A tyrosine on a helix, one turn away from a phenylalanine, marks this site on the large ribosomal subunit protein bL9 from Spirochaetota. The binder is a 93-residue helical miniprotein. Every structure and effect described here is computed, and none comes from a binding measurement.

Target sequence: MKIILNQDVPNLGEEGDICVVADGYGRNFLLPKKMAIPYSKKNLTLLEKRREEIEKRKEEKRRNAMSLKEKLESEAIVLKMPTGETGKLFGSVTGARIAEELQKRGINVDKKKIAMAEHSIKMVGTYPVKIKLYENETAEVKVVIEKAE

Starting binder sequence: GPLDEEDEEEPEGWEELLEYLEDLVEAYEDDPEGLLAIFPHFLYGYAEEMGPEYERELDEIVRDPDFSVETLVELFRRSPLLLHRFVEWNERQ

Folding the sequences together gives this model.
Amino acid sequence: MKIILNQDVPNLGEEGDICVVADGYGRNFLLPKKMAIPYSKKNLTLLEKRREEIEKRKEEKRRNAMSLKEKLESEAIVLKMPTGETGKLFGSVTGARIAEELQKRGINVDKKKIAMAEHSIKMVGTYPVKIKLYENETAEVKVVIEKAE
Amino acid sequence: GPLDEEDEEEPEGWEELLEYLEDLVEAYEDDPEGLLAIFPHFLYGYAEEMGPEYERELDEIVRDPDFSVETLVELFRRSPLLLHRFVEWNERQ
């Protein structure tokens, strides 16, 4: 079925996007929860009345993403972690731990947007991490994991 | 049911798939509605490909008053093929 999103929906689209979804997903989830409205001439007319407001919100998101990208790429993230003799961590580093470290630096990043080659890091070293921002913006950050003293 | 038919053989890389699922759940722990958007999006698409009995089972799960993210997480944990297909789908989004 064809629908118009009323809000941002992960892995589907943003407010105002026109999407084609499985009929069951629309009928039993999106429409009853008012996360979307049916695609119709009436609802397209309502969408066009809101389009300028929607684009204004998208432009603000773009500006915030560019500012955040600059902050994230300005320096490496250094984590000092307890390790054994071989450099193996007594735990692991996930996106959540990276988000916590960034928060300590005044940088708020959605941990769901942090992408690593492996879902957790278990050894000391330098690891490239991509942080998905708004639309096509991605910050590439070096995460350096060192033995704690 | 058809969505969670048991598979006695664990696929190669099963621990990595489970870790992927656990990491995803952790990433959304403060936004369970986000996962309730992602999981049904995949599952209804999968059910549409597989047949009406899959959709009927999913409808019963979604309409259950106790429906939650954990319900769907447990479905994936029981279904190695389903979880593998979900991970591939989610990586392409």

The binder's second helix lies across the target's Tyr25 and Phe29. Its first helix and the following loop meet the target's Lys111, Lys112 and His119, while its third helix faces Arg27 and Asn28. Each step mutates the incumbent, the best design so far.

## Step 1: A27L and I61M

Given A27L and I61M, the binder will likely bind the target better. In the first helix, Ala27 touches only the target's Lys112, whereas leucine also reaches Lys111, plausibly covering the hydrocarbon stems of both. Position 61 makes no lasting target contact before or after. Elsewhere, binder Ala37 meets Phe29 and Val62 meets Asn28, while binder His41 loses its hydrogen bond to the Asn11 backbone. Neither mutation is isolated, and both are carried forward.

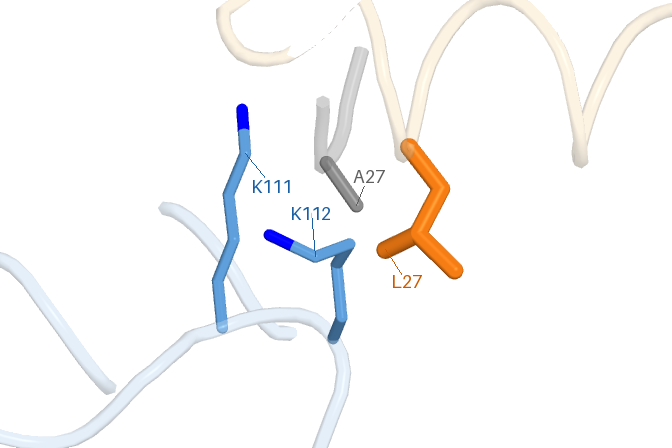
A27L beside target Lys111 and Lys112, with the old side chain gray, the new one orange and target residues blue. Here and below, any dashes link polar atoms that lie close in one sampled model; only those that persist from model to model count as bonds in the text.

## Step 2: D23Y and G45W

Swap in D23Y and G45W, and the predicted result is a weaker binder. Binder Tyr23 rests against the target's His119, as the aspartate does, and position 45 only grazes the target's Ala22 as either glycine or tryptophan. The added bulk finds no new partner, but the contacts do not explain the loss. Both mutations are dropped.

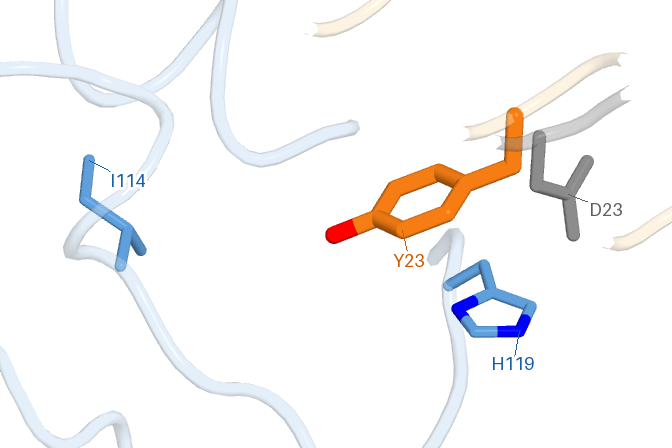
D23Y with target Ile114 and His119.

## Step 3: L36V

With L36V, the binder likely ranks below the incumbent. Both side chains contact the target's Phe29 from the second helix. Valine is shorter and less favorable in helices, so it may cover the ring less well or loosen this segment. Leu36 stays.

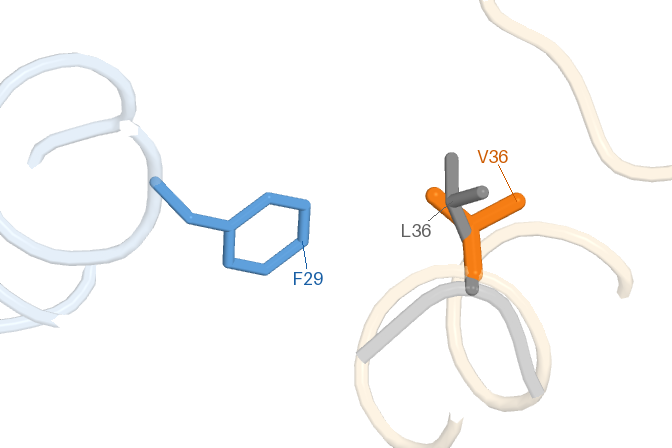
L36V beside target Phe29.

## Step 4: H41Q

H41Q gives a better binder in the prediction. Glutamine keeps the histidine's contacts with the target's Leu12 and Tyr25 and adds a hydrogen bond to the Pro10 backbone, although binder Asn90 loses its bond to Asn11. A flexible amide may fit beside this target loop more easily than a rigid ring. The variant becomes the incumbent.

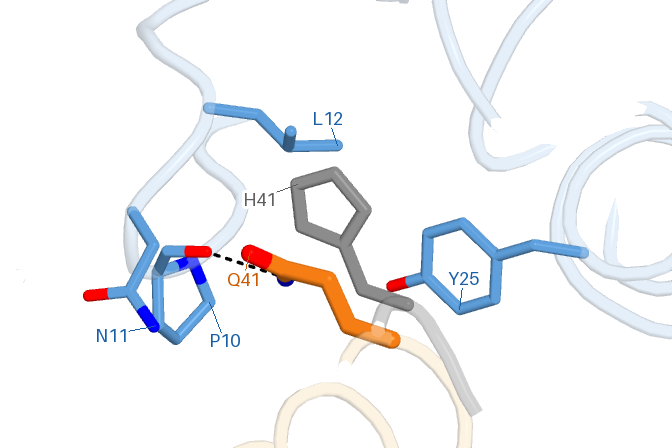
H41Q among target Pro10, Asn11, Leu12 and Tyr25.

## Step 5: Y28N and E48Y

The computed effect of Y28N and E48Y on binding is strongly detrimental. Binder Asn28 still touches the target's Lys112, but offers far less surface than tyrosine. Glu48 brushes the target's Ala22 and Asp23, whereas Tyr48 has no stable partner, and binder Gln41 loses Leu12. Removing the ring at position 28 is a plausible cause, though the pair cannot be separated. Neither is kept.

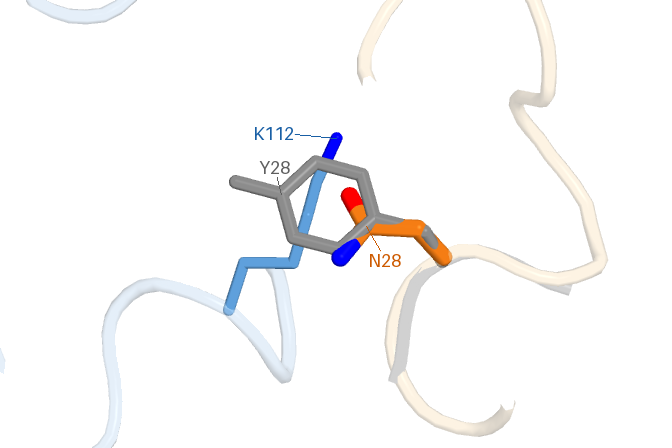
Y28N beside target Lys112.

## Step 6: D23E and P40L

Predicted binding by the D23E and P40L variant surpasses that of the incumbent. Binder position 23 stays against the target's His119, and position 40 against Tyr25 and Phe29. Leucine may fill the space by these rings better than proline, and it restores a backbone NH in the second helix, but the credit may be shared. The gain comes despite binder Gln41 losing Leu12 and Glu48 approaching the like-charged target Asp23. Both mutations are carried forward.

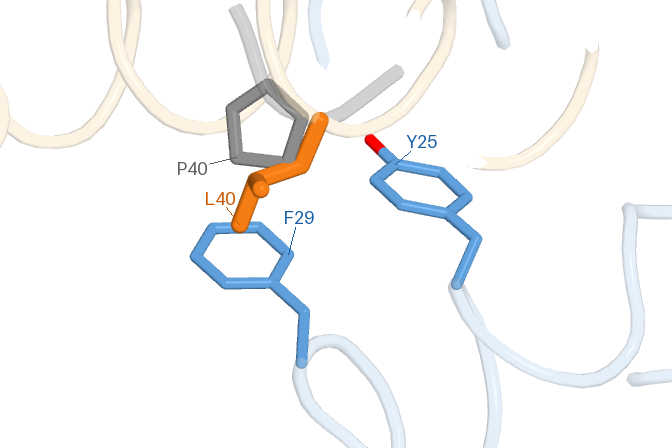
P40L against target Tyr25 and Phe29.

## Step 7: V62T

If the binder is given V62T, it will likely bind about as well as before. Valine and the similarly shaped threonine both make only glancing contact with the target's Asn28, so this third-helix position seems indifferent to the added hydroxyl. The incumbent stands.

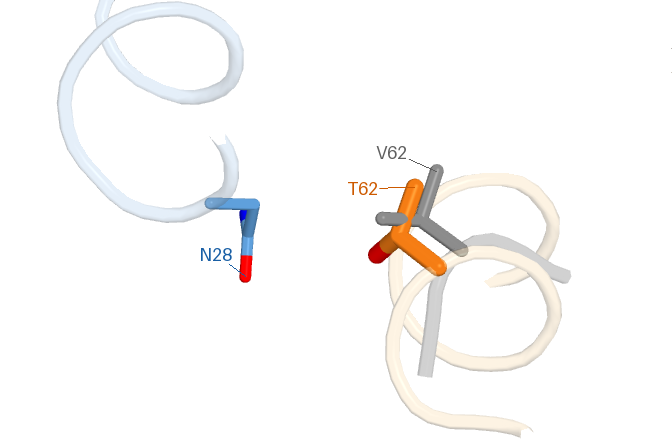
V62T near target Asn28.

## Step 8: Y44I and Q93Y

Swap in Y44I and Q93Y, and the binder is predicted to end up far weaker. In the incumbent, Tyr44 lies against the target's Gly24, Tyr25 and Asn28 and hydrogen-bonds to Asn28, while the terminal Gln93 touches Asn11. The variant cannot be placed reliably on the target, so its contacts are unknown. Isoleucine lacks both the ring and the hydroxyl, making Y44I the likelier, but unproven, cause. Both are discarded.

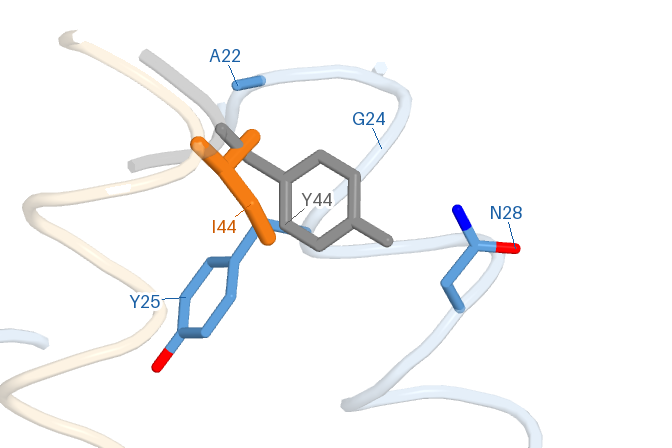
Y44I with target Ala22, Gly24, Tyr25 and Asn28.

## Step 9: E33Y and Q41S

With E33Y and Q41S, the binder likely ranks far below the incumbent. Binder Glu33 forms a salt bridge with the target's Lys33, which tyrosine reduces to an uncharged contact. Ser41, like Gln41 at this stage, touches only Tyr25, but has less reach. Either change could account for the loss, which the return of binder Asn90's hydrogen bond to Asn11 does not offset. Neither is retained.

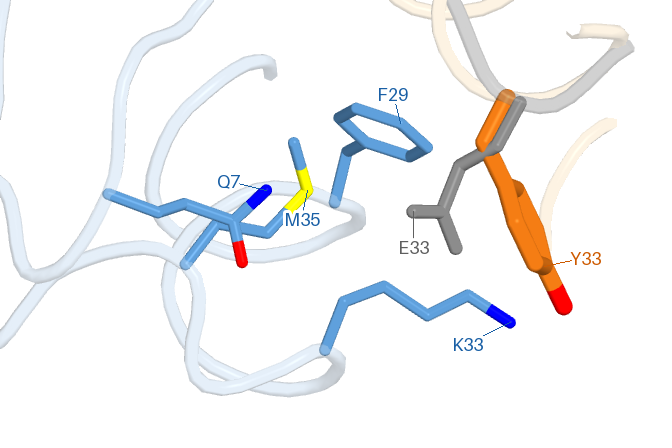
E33Y with target Gln7, Phe29, Lys33 and Met35.

## Step 10: E26D and L40I

E26D with L40I yields a worse predicted binder. Binder Glu26 has a backbone hydrogen bond with the target's Lys111, while Asp26 hardly reaches that residue. Ile40 still meets Tyr25 and Phe29, but binder Ala37 loses its backbone hydrogen bond with Tyr25. Both substitutions are chemically conservative, which suggests that exact shape matters at one or both positions. The incumbent is unchanged.

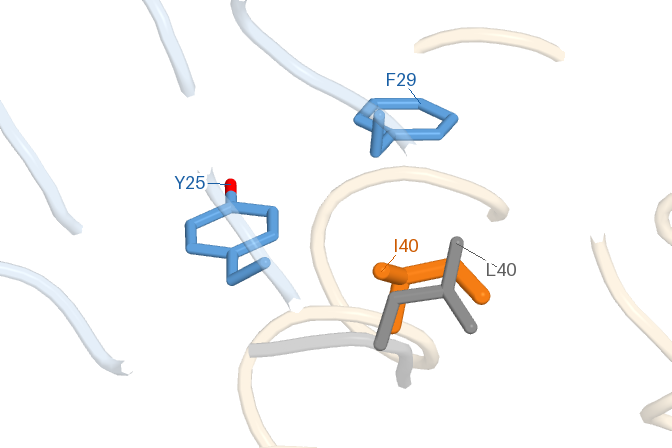
L40I against target Tyr25 and Phe29.

## Step 11: G34D and R63D

The modelled effect of G34D and R63D on binding is roughly neutral. Binder Asp34 makes fuller contact with the target's Pro10 than glycine does. R63D removes a positive charge near the target's Arg27, but also gives up a hydrogen bond to Asn28 and leaves no persistent contact. These effects may cancel, or each may be small. Neither mutation is adopted.

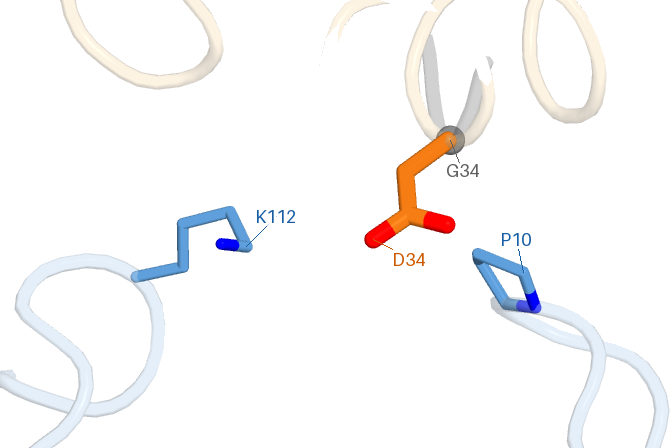
G34D with target Pro10 and Lys112.

## Step 12: D31Q

Predicted binding by the D31Q variant trails that of the incumbent. In the binder's loop, the salt bridge from Asp31 to the target's Lys112 becomes a hydrogen bond, and nearby Glu29 loses its salt bridge to Lys111. Binder Asn90 regains its bond to Asn11, but a neutral amide appears to be a poor substitute for charge beside these lysines. Asp31 stays.

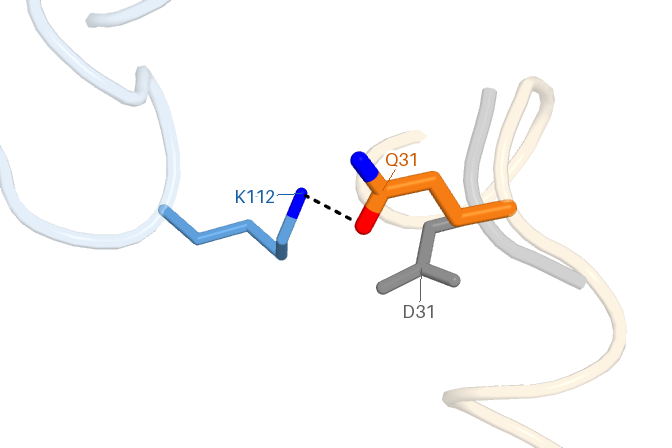
D31Q beside target Lys112.

## Step 13: E29Y and R63K

Given E29Y and R63K, the binder will likely bind much as the incumbent does. Tyr29 abandons the salt bridge to the target's Lys111, but binder Asp30 takes it over, which may cushion the change. Lys63 only skims the target's Asn28, losing both arginine's hydrogen bond and its unfavorable proximity to Arg27. Binder Asn90 again bonds to Asn11. The incumbent is retained.

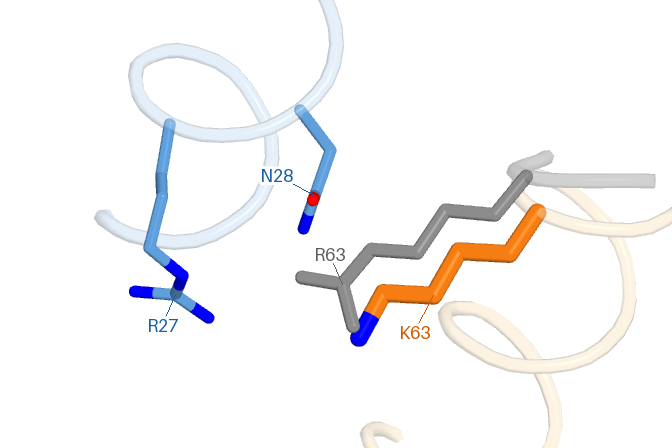
R63K near target Arg27 and Asn28.

## Step 14: E23N and L27A

Swap in E23N and L27A, and a weaker binder is expected. Binder Asn23 still contacts the target's His119 but has no charge, and Ala27 keeps Lys112 while losing Lys111. New contacts from binder Gln41 and Asn90 to Asn11 do not compensate. The result agrees with step 1 in favoring leucine at position 27, although E23N may contribute. Both are dropped.

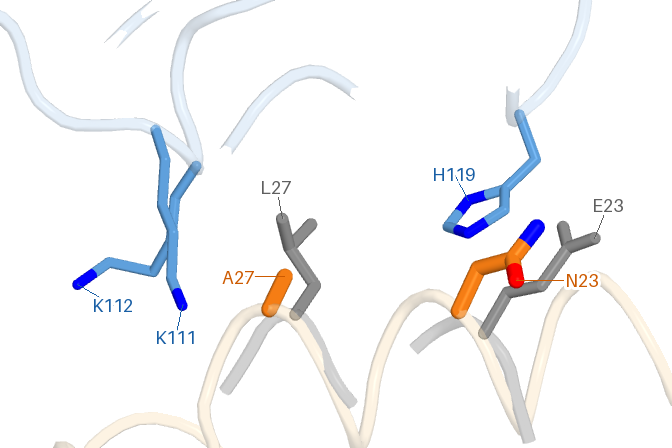
L27A and E23N with target Lys111, Lys112 and His119.

## Step 15: Y28E

With Y28E, the binder likely ranks below the incumbent. Glutamate keeps the contact with the target's Lys112 and even adds a salt bridge. Together with step 5, this suggests that a broad ring along the lysine is worth more here than a smaller polar group, charged or not. Tyr28 stays.

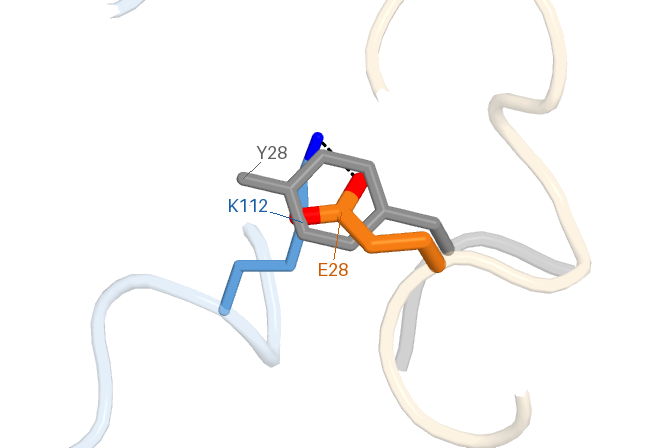
Y28E beside target Lys112.

## What the target favors

The best design overall is that of step 6, which carries D23E, A27L, P40L, H41Q and I61M. It is predicted to bind far better than the start, with a confidently modelled interface.

Final binder sequence: GPLDEEDEEEPEGWEELLEYLEELVELYEDDPEGLLAIFLQFLYGYAEEMGPEYERELDEMVRDPDFSVETLVELFRRSPLLLHRFVEWNERQ

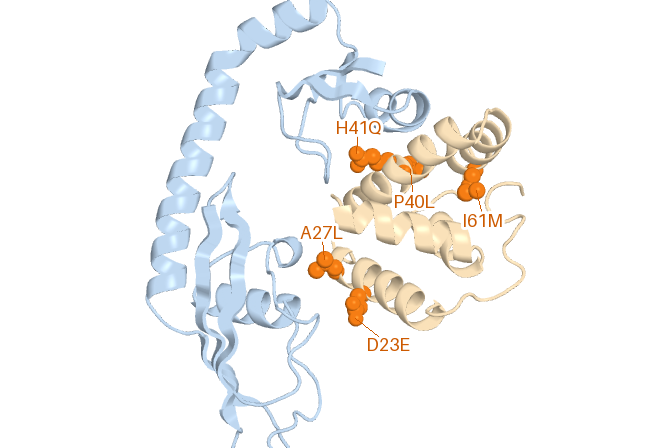
The final complex, with the target pale blue, the binder pale orange and side chains that differ from the start as orange spheres.

Around the target's Tyr25 and Phe29, the predictions favor leucine at binder positions 36 and 40, glutamine at 41, and a tyrosine at 44 that also hydrogen-bonds to Asn28. At the target's Lys111 and Lys112, they favor both surface and charge, supplied by binder Leu27, Tyr28 and Asp31. The preferred design also has Glu23 at His119, Glu26 at Lys111 and Glu33 at Lys33, with untested Glu55 and Asp59 pairing with Arg27. Only positions 28, 31, 36 and 41 among these have support from single mutations.

Binder positions 29, 34, 62 and 63 appear tolerant of the changes tried. The predictions argue against putting β-branched residues in place of those covering the target's aromatic rings, neutralizing Asp31, or trading the ring of Tyr28 for a salt bridge.